Side-chain swaps in a minibinder against a leucine-rich repeat protein

The target is a leucine-rich repeat (LRR) protein from Bacteroidota.

Target sequence: MINSAEEFKRLRESESKSEYQRAFTEKASIEICYDILKKYPDLAFWVAQNKTIPIEILYILAEHKNAKVRCMVARKRKIDDFILDKLREDPDEAVRYVLICNTNLSNEKKKLIKTSDSVWLEKQLKEIVENTL

Starting binder: MKKLSAKEIVEKILKNDESVIPYVFEDDNVSFSDVFKEAKKSPEGVKKFIKLLENFDEYYGYDV

Predicted structure:
Amino acid sequence: MINSAEEFKRLRESESKSEYQRAFTEKASIEICYDILKKYPDLAFWVAQNKTIPIEILYILAEHKNAKVRCMVARKRKIDDFILDKLREDPDEAVRYVLICNTNLSNEKKKLIKTSDSVWLEKQLKEIVENTL
Amino acid sequence: MKKLSAKEIVEKILKNDESVIPYVFEDDNVSFSDVFKEAKKSPEGVKKFIKLLENFDEYYGYDV
């Protein structure tokens, strides 16, 4: 269990594989996750990677300014309808493409992803939906 | 750590060079928008962009 924001930062920045893997796997409370995001905003990407991340933190990170963070939210297995609604019209084509490629979304839900601004993205969506019928 | 351009990142992922992973994910200045634009220049580049995200899990995570 990760018991402080400072402990998360130390684990993440460690050169030891066993230690930085703990940052991905050990539970941190919602309160500690908020504290990490407040004290160490540049670590938001790595908070998103934690396998035990509270869904409420993913809701916040789905609106993060950095598309890299939003891409990692878009690839999560525990995407729900709330996250889908936030990301389906994301201004970044990379985020929408990662969402289209997420195998935990049904084809019906993938059809909700905006492609009207990109002929290329529309083609990718059609190919993925048609090949996974 | 040496900084890589989006073009250099895509060149490395097209060659299956897994050493690129920390340059992409540990540098806050790497723009996924820019990397994706470069990857879109070929169908293989786009496939490698998605594979890069999968390889991230293996590089930093573990198999459970």

All structures here are computer models, and the effects on binding are predicted from them rather than measured.

1. The first mutant combines K40V and L53I in the binder. K40, in helix 3, forms a salt bridge with target E93 and touches target W120; L53, in helix 4, meets target R75 and V98. The mutant is a poorer predicted binder, so the start remains the running best. I53 keeps both partners, but V40 retains only W120, and links to target R12, Y20 and D92 disappear elsewhere. Losing the lysine's charge may matter, though neither swap is tested alone.

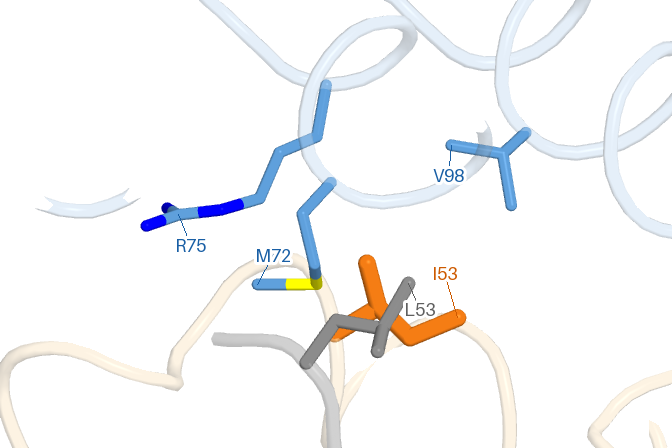
L53I beside target M72, R75 and V98, with the old side chain gray, the new one orange and target residues blue. The close-ups each come from a single predicted structure, whose polar contacts are dashed; the text follows the consensus of the predictions, so the two can differ.

2. F56L replaces a helix 4 ring that rests against target F45, W46, Q49 and M72. The swap is expected to reduce affinity. Leucine reaches only F45 and M72, and binder L53 loses its contacts too, suggesting that a shorter, branched side chain fills this site poorly.

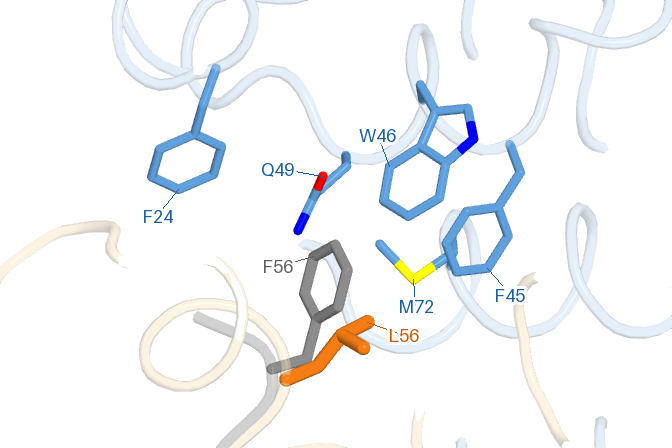
F56L among target F24, F45, W46, Q49 and M72.

3. V46A trims a helix 4 side chain lying against target Y97 and W120. It is computed to be favorable and joins the running best. Alanine touches both rings too, so the contacts offer no clear explanation; perhaps a lone methyl group fits more easily.

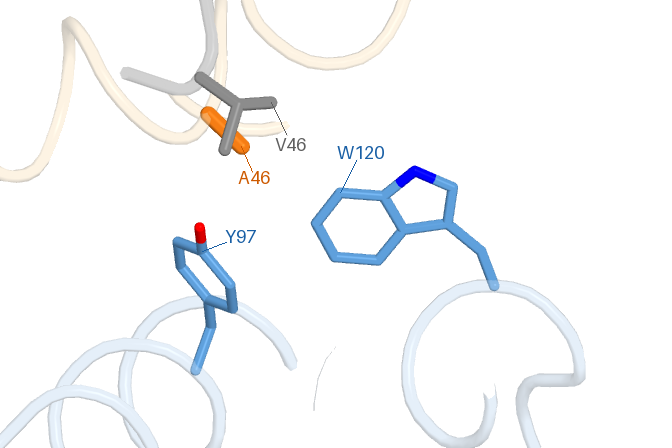
V46A next to target Y97 and W120.

4. Y59E puts an acid in place of a helix 4 tyrosine with no lasting target contact. The swap is predicted to be damaging and is dropped. Glutamate also stays clear of the target, while the binder's bonds to target K68 rearrange. Any cause is probably indirect.

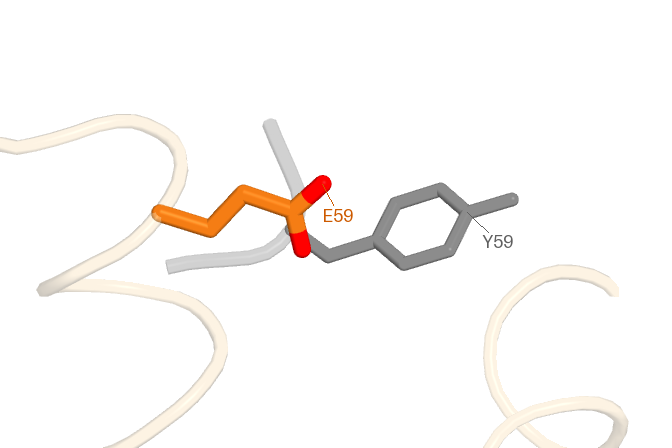
Y59E, with the old binder overlaid on the new pose and no target residue near enough to draw.

5. F32I and Y62I exchange two rings for isoleucine. F32, in helix 3, contacts target K68 and C71, and Y62, in the terminal loop, contacts target F24 and K51. This mutant is a better predicted binder, and both swaps join V46A in the running best. I32 adds target A67, I62 keeps only F24, and binder F25 now reaches K68. Binder D28 also no longer lies near the like-charged target D42. Either swap could be responsible.

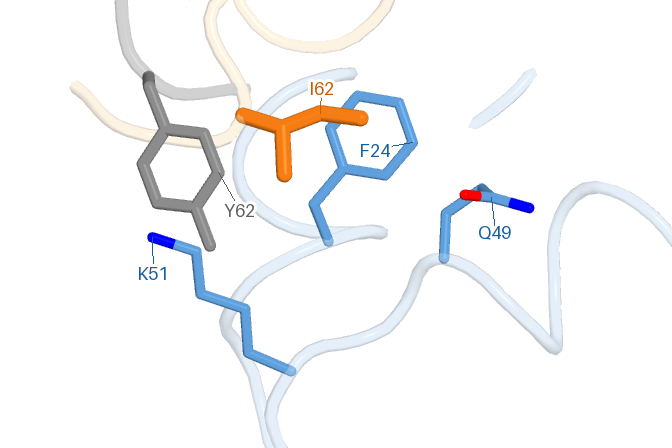
Y62I near target F24, Q49 and K51.

6. I62N makes the residue touching target F24 polar. The change is computed to be unfavorable, and I62 stays. Asparagine still meets F24, so the likely difference is chemical: an amide is costly to strip of water against a nonpolar ring.

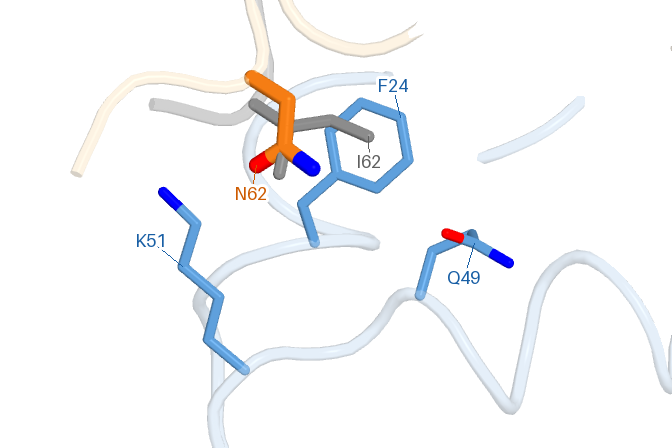
I62N near target F24, Q49 and K51.

7. K47Y alters a helix 4 residue that only grazes target Y97. It is predicted to be tolerated, with no clear gain, and is not kept. Tyrosine remains just as peripheral, and the small contact shifts elsewhere seem to have little net effect.

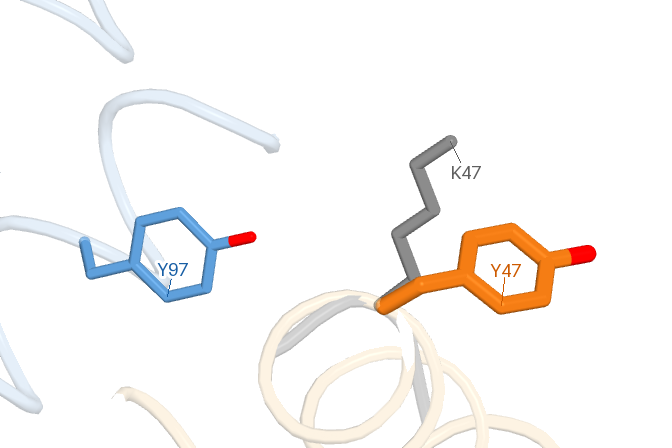
K47Y beside target Y97.

8. K40W and I62V change the lysine that meets target E93 and W120 and the isoleucine on target F24. Together they are expected to reduce affinity greatly. W40 touches W120 but cannot form the salt bridge; V62 keeps F24 and gains a backbone hydrogen bond to target K51. As in mutant 1, the lost charge pair is a suspect, but the second swap prevents a firm assignment.

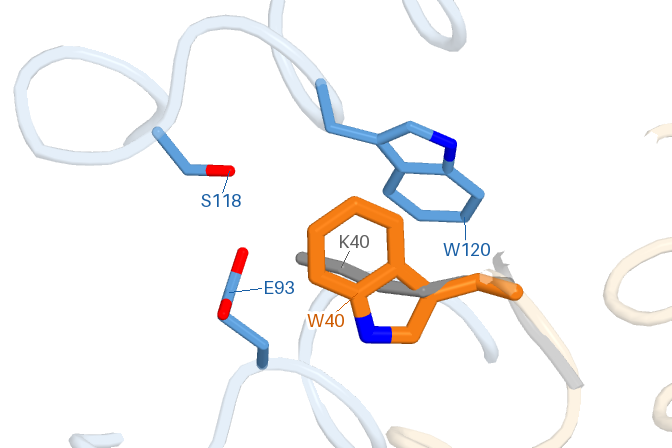
K40W with target E93, S118 and W120.

9. F36I removes a helix 3 ring that spans target E93, A94, Y97 and W120. The result is a poorer predicted binder. Isoleucine reaches only A94, probably because a short side chain branching near the backbone cannot cover the same surface.

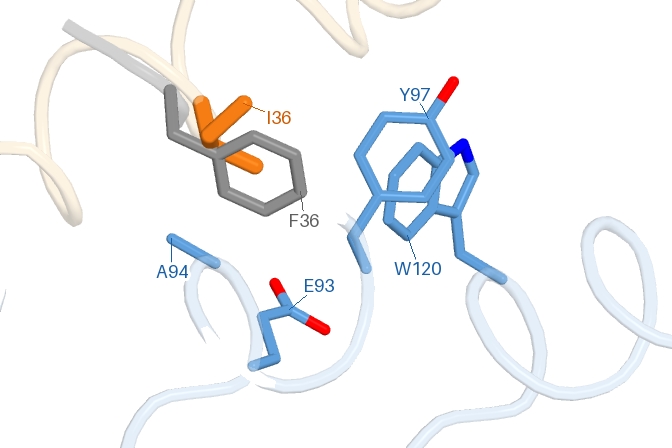
F36I among target E93, A94, Y97 and W120.

10. F36H replaces the same phenylalanine, with its contacts to target E93, A94, Y97 and W120. The swap is computed to be neutral, and F36 stays. Histidine preserves all these contacts despite being more polar, which suggests that a flat shape and sufficient reach matter more here than hydrophobicity alone.

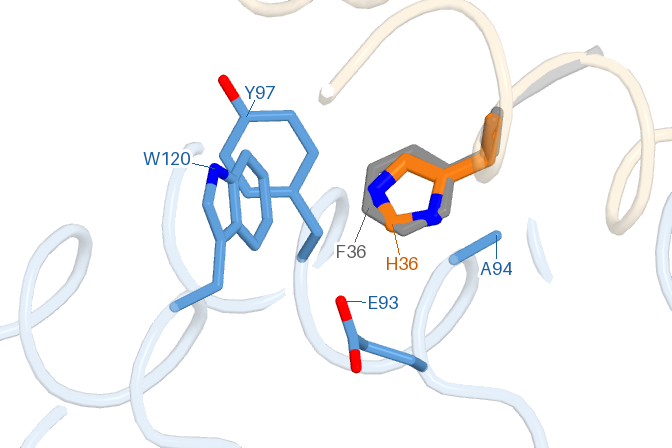
F36H among target E93, A94, Y97 and W120.

11. F56M substitutes a flexible chain for the ring touching target F45, W46, Q49 and M72. It is predicted to be tolerated, leaving the running best unchanged. Methionine keeps only F45 and M72, just as leucine did, so those contacts cannot explain their different outcomes. An unbranched chain may adapt better, and binder L53 holds its contacts this time.

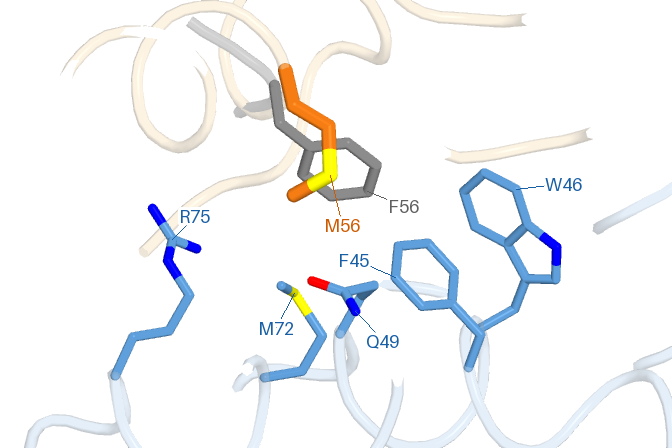
F56M with target F45, W46, Q49, M72 and R75.

12. D27N neutralizes a loop residue with a backbone hydrogen bond to target K68, while I32F restores a ring where isoleucine meets target A67, K68 and C71. Expected affinity is about the same, and neither swap is kept. N27 retains the backbone bond, which needs no acidic side chain, and F32 gives up A67. Unless the swaps offset each other, position 32 accepts either residue, hinting that Y62I mattered more in mutant 5.

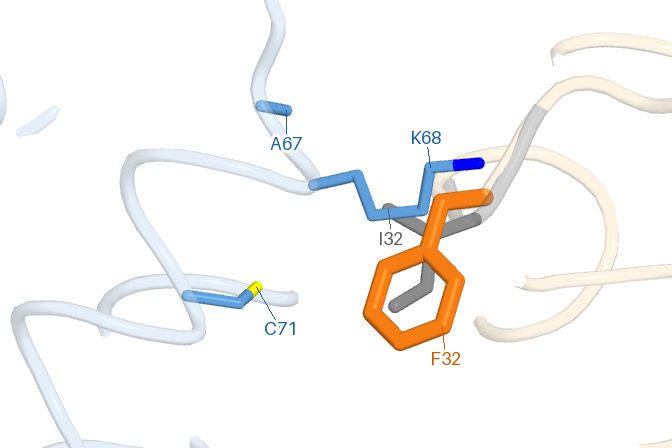
I32F beside target A67, K68 and C71.

13. E26P and G61K come together. E26, in helix 2, pairs with target R12 and leans on target W46; loop residue G61 has a backbone hydrogen bond to target Q21. The combination is computed to be unfavorable. P26 touches target F45 and W46 but loses the salt bridge, while K61 keeps the backbone bond and touches target K17. The lost charge pair, the neighboring lysines or altered backbone preferences could each contribute.

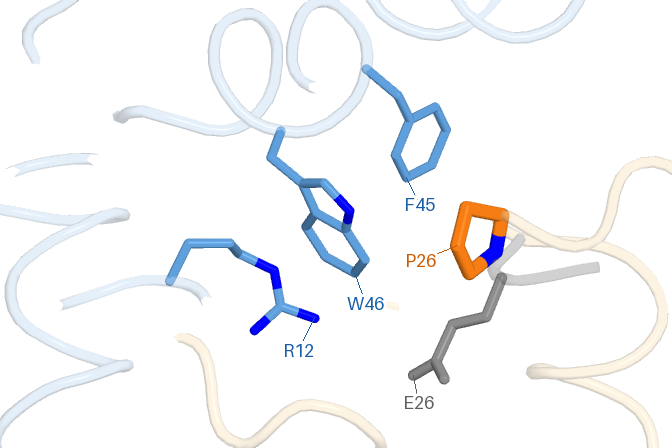
E26P near target R12, F45 and W46.

14. I32F is now paired with I62K, changing the isoleucine against target A67, K68 and C71 and the one against target F24. The mutant is a far poorer predicted binder. F32 again loses A67, K62 leaves F24 and merely brushes target Q21, and binder V24, F25 and D27 lose their links to K68. Since I32F was tolerated in mutant 12, the charged residue at 62 is the likelier cause.

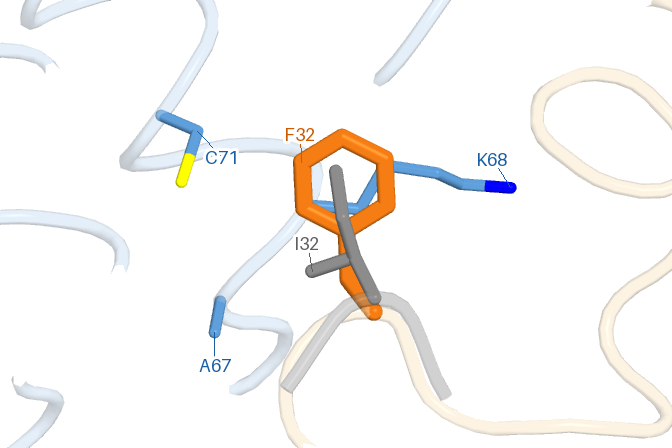
I32F in this pairing, beside target A67, K68 and C71.

15. F25Q and E26I alter neighbors in helix 2, where F25 contacts target F45 and K68, and E26 contacts target R12 and W46. The pair is predicted to be severely damaging. Q25 touches F45 and W46 and makes a backbone hydrogen bond to K68, but I26 has no lasting partner, and binder F56 loses W46. Reversing the nonpolar and polar positions plausibly mismatches both sites, though their shares cannot be separated.

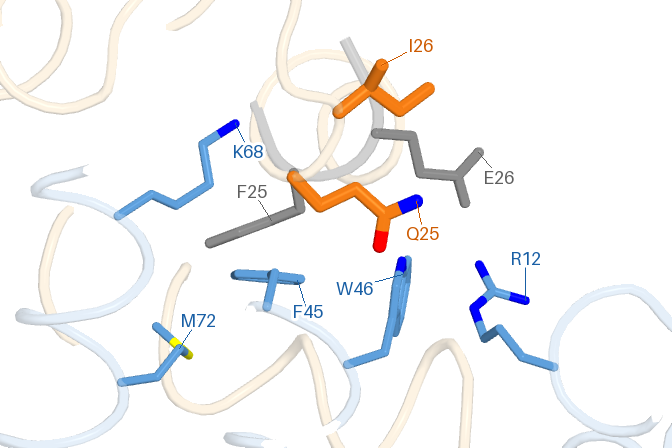
F25Q and E26I with target R12, F45, W46, K68 and M72.

16. K47I and D57E both lie in helix 4, where K47 skims target Y97 and D57 forms a salt bridge with target R75. They are computed to be neutral together and are not carried forward. I47 stays marginal, while E57 keeps the bridge and also touches target M72. Either acid appears able to serve R75.

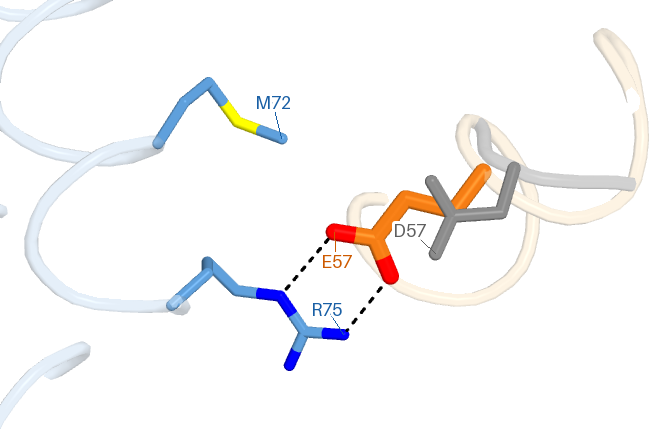
D57E next to target M72 and R75.

17. Y60I replaces a helix 4 ring lying against target F24 and W46. The swap is expected to reduce affinity. Isoleucine keeps F24 and picks up target Y20 and Q49, but loses W46. The bridge from binder E26 to target R12 and some contacts with target K68 also vanish, so the tyrosine may help seat the surrounding interface.

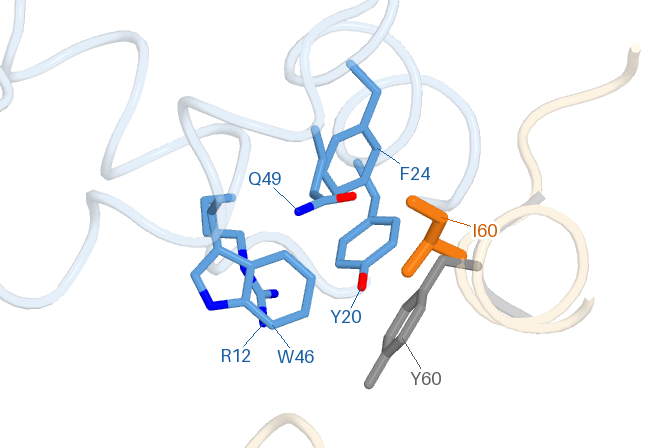
Y60I among target R12, Y20, F24, W46 and Q49.

18. F25M and F36L remove two rings, one touching target F45 and K68 and the other target E93, A94, Y97 and W120. The mutant is computed to be strongly unfavorable. M25 keeps F45 and trades K68 for target M72, which binder F56 loses, while L36 keeps all its partners. These modest shifts hardly explain so large an effect. Flat rings may fit more closely, but neither swap is isolated.

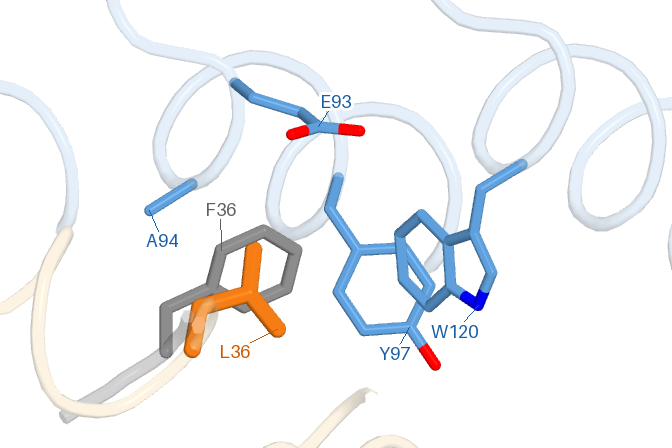
F36L among target E93, A94, Y97 and W120.

The best design overall is mutant 5, carrying F32I, V46A and Y62I. It is a far better predicted binder than the start, and its interface is modelled with confidence.

Final binder: MKKLSAKEIVEKILKNDESVIPYVFEDDNVSISDVFKEAKKSPEGAKKFIKLLENFDEYYGIDV

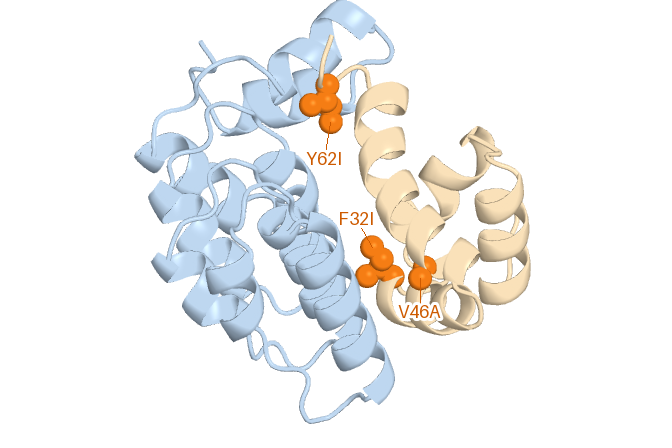
The final complex, with the target pale blue, the binder pale orange and the side chains changed by F32I, V46A and Y62I as orange spheres.

Against this target, the predictions favor nonpolar side chains matched in shape to its aromatic patches. At target Y97 and W120, they favor a small alanine at binder position 46 and a flat ring, phenylalanine or histidine, at 36. Around target F24, F45 and W46, they favor phenylalanine or methionine at 56, tyrosine at 60 and isoleucine at 62. Paired swaps give less certain support for keeping binder F25 and the salt bridges from binder E26 and K40 to target R12 and E93. Position 57 seems to accept either acid opposite target R75, and positions 27, 32 and 47 allow some variation. The predictions argue against branched aliphatic replacements for the rings at 36, 56 and 60, polar or charged residues at 62, and glutamate at 59, even though that position makes no steady contact with the target.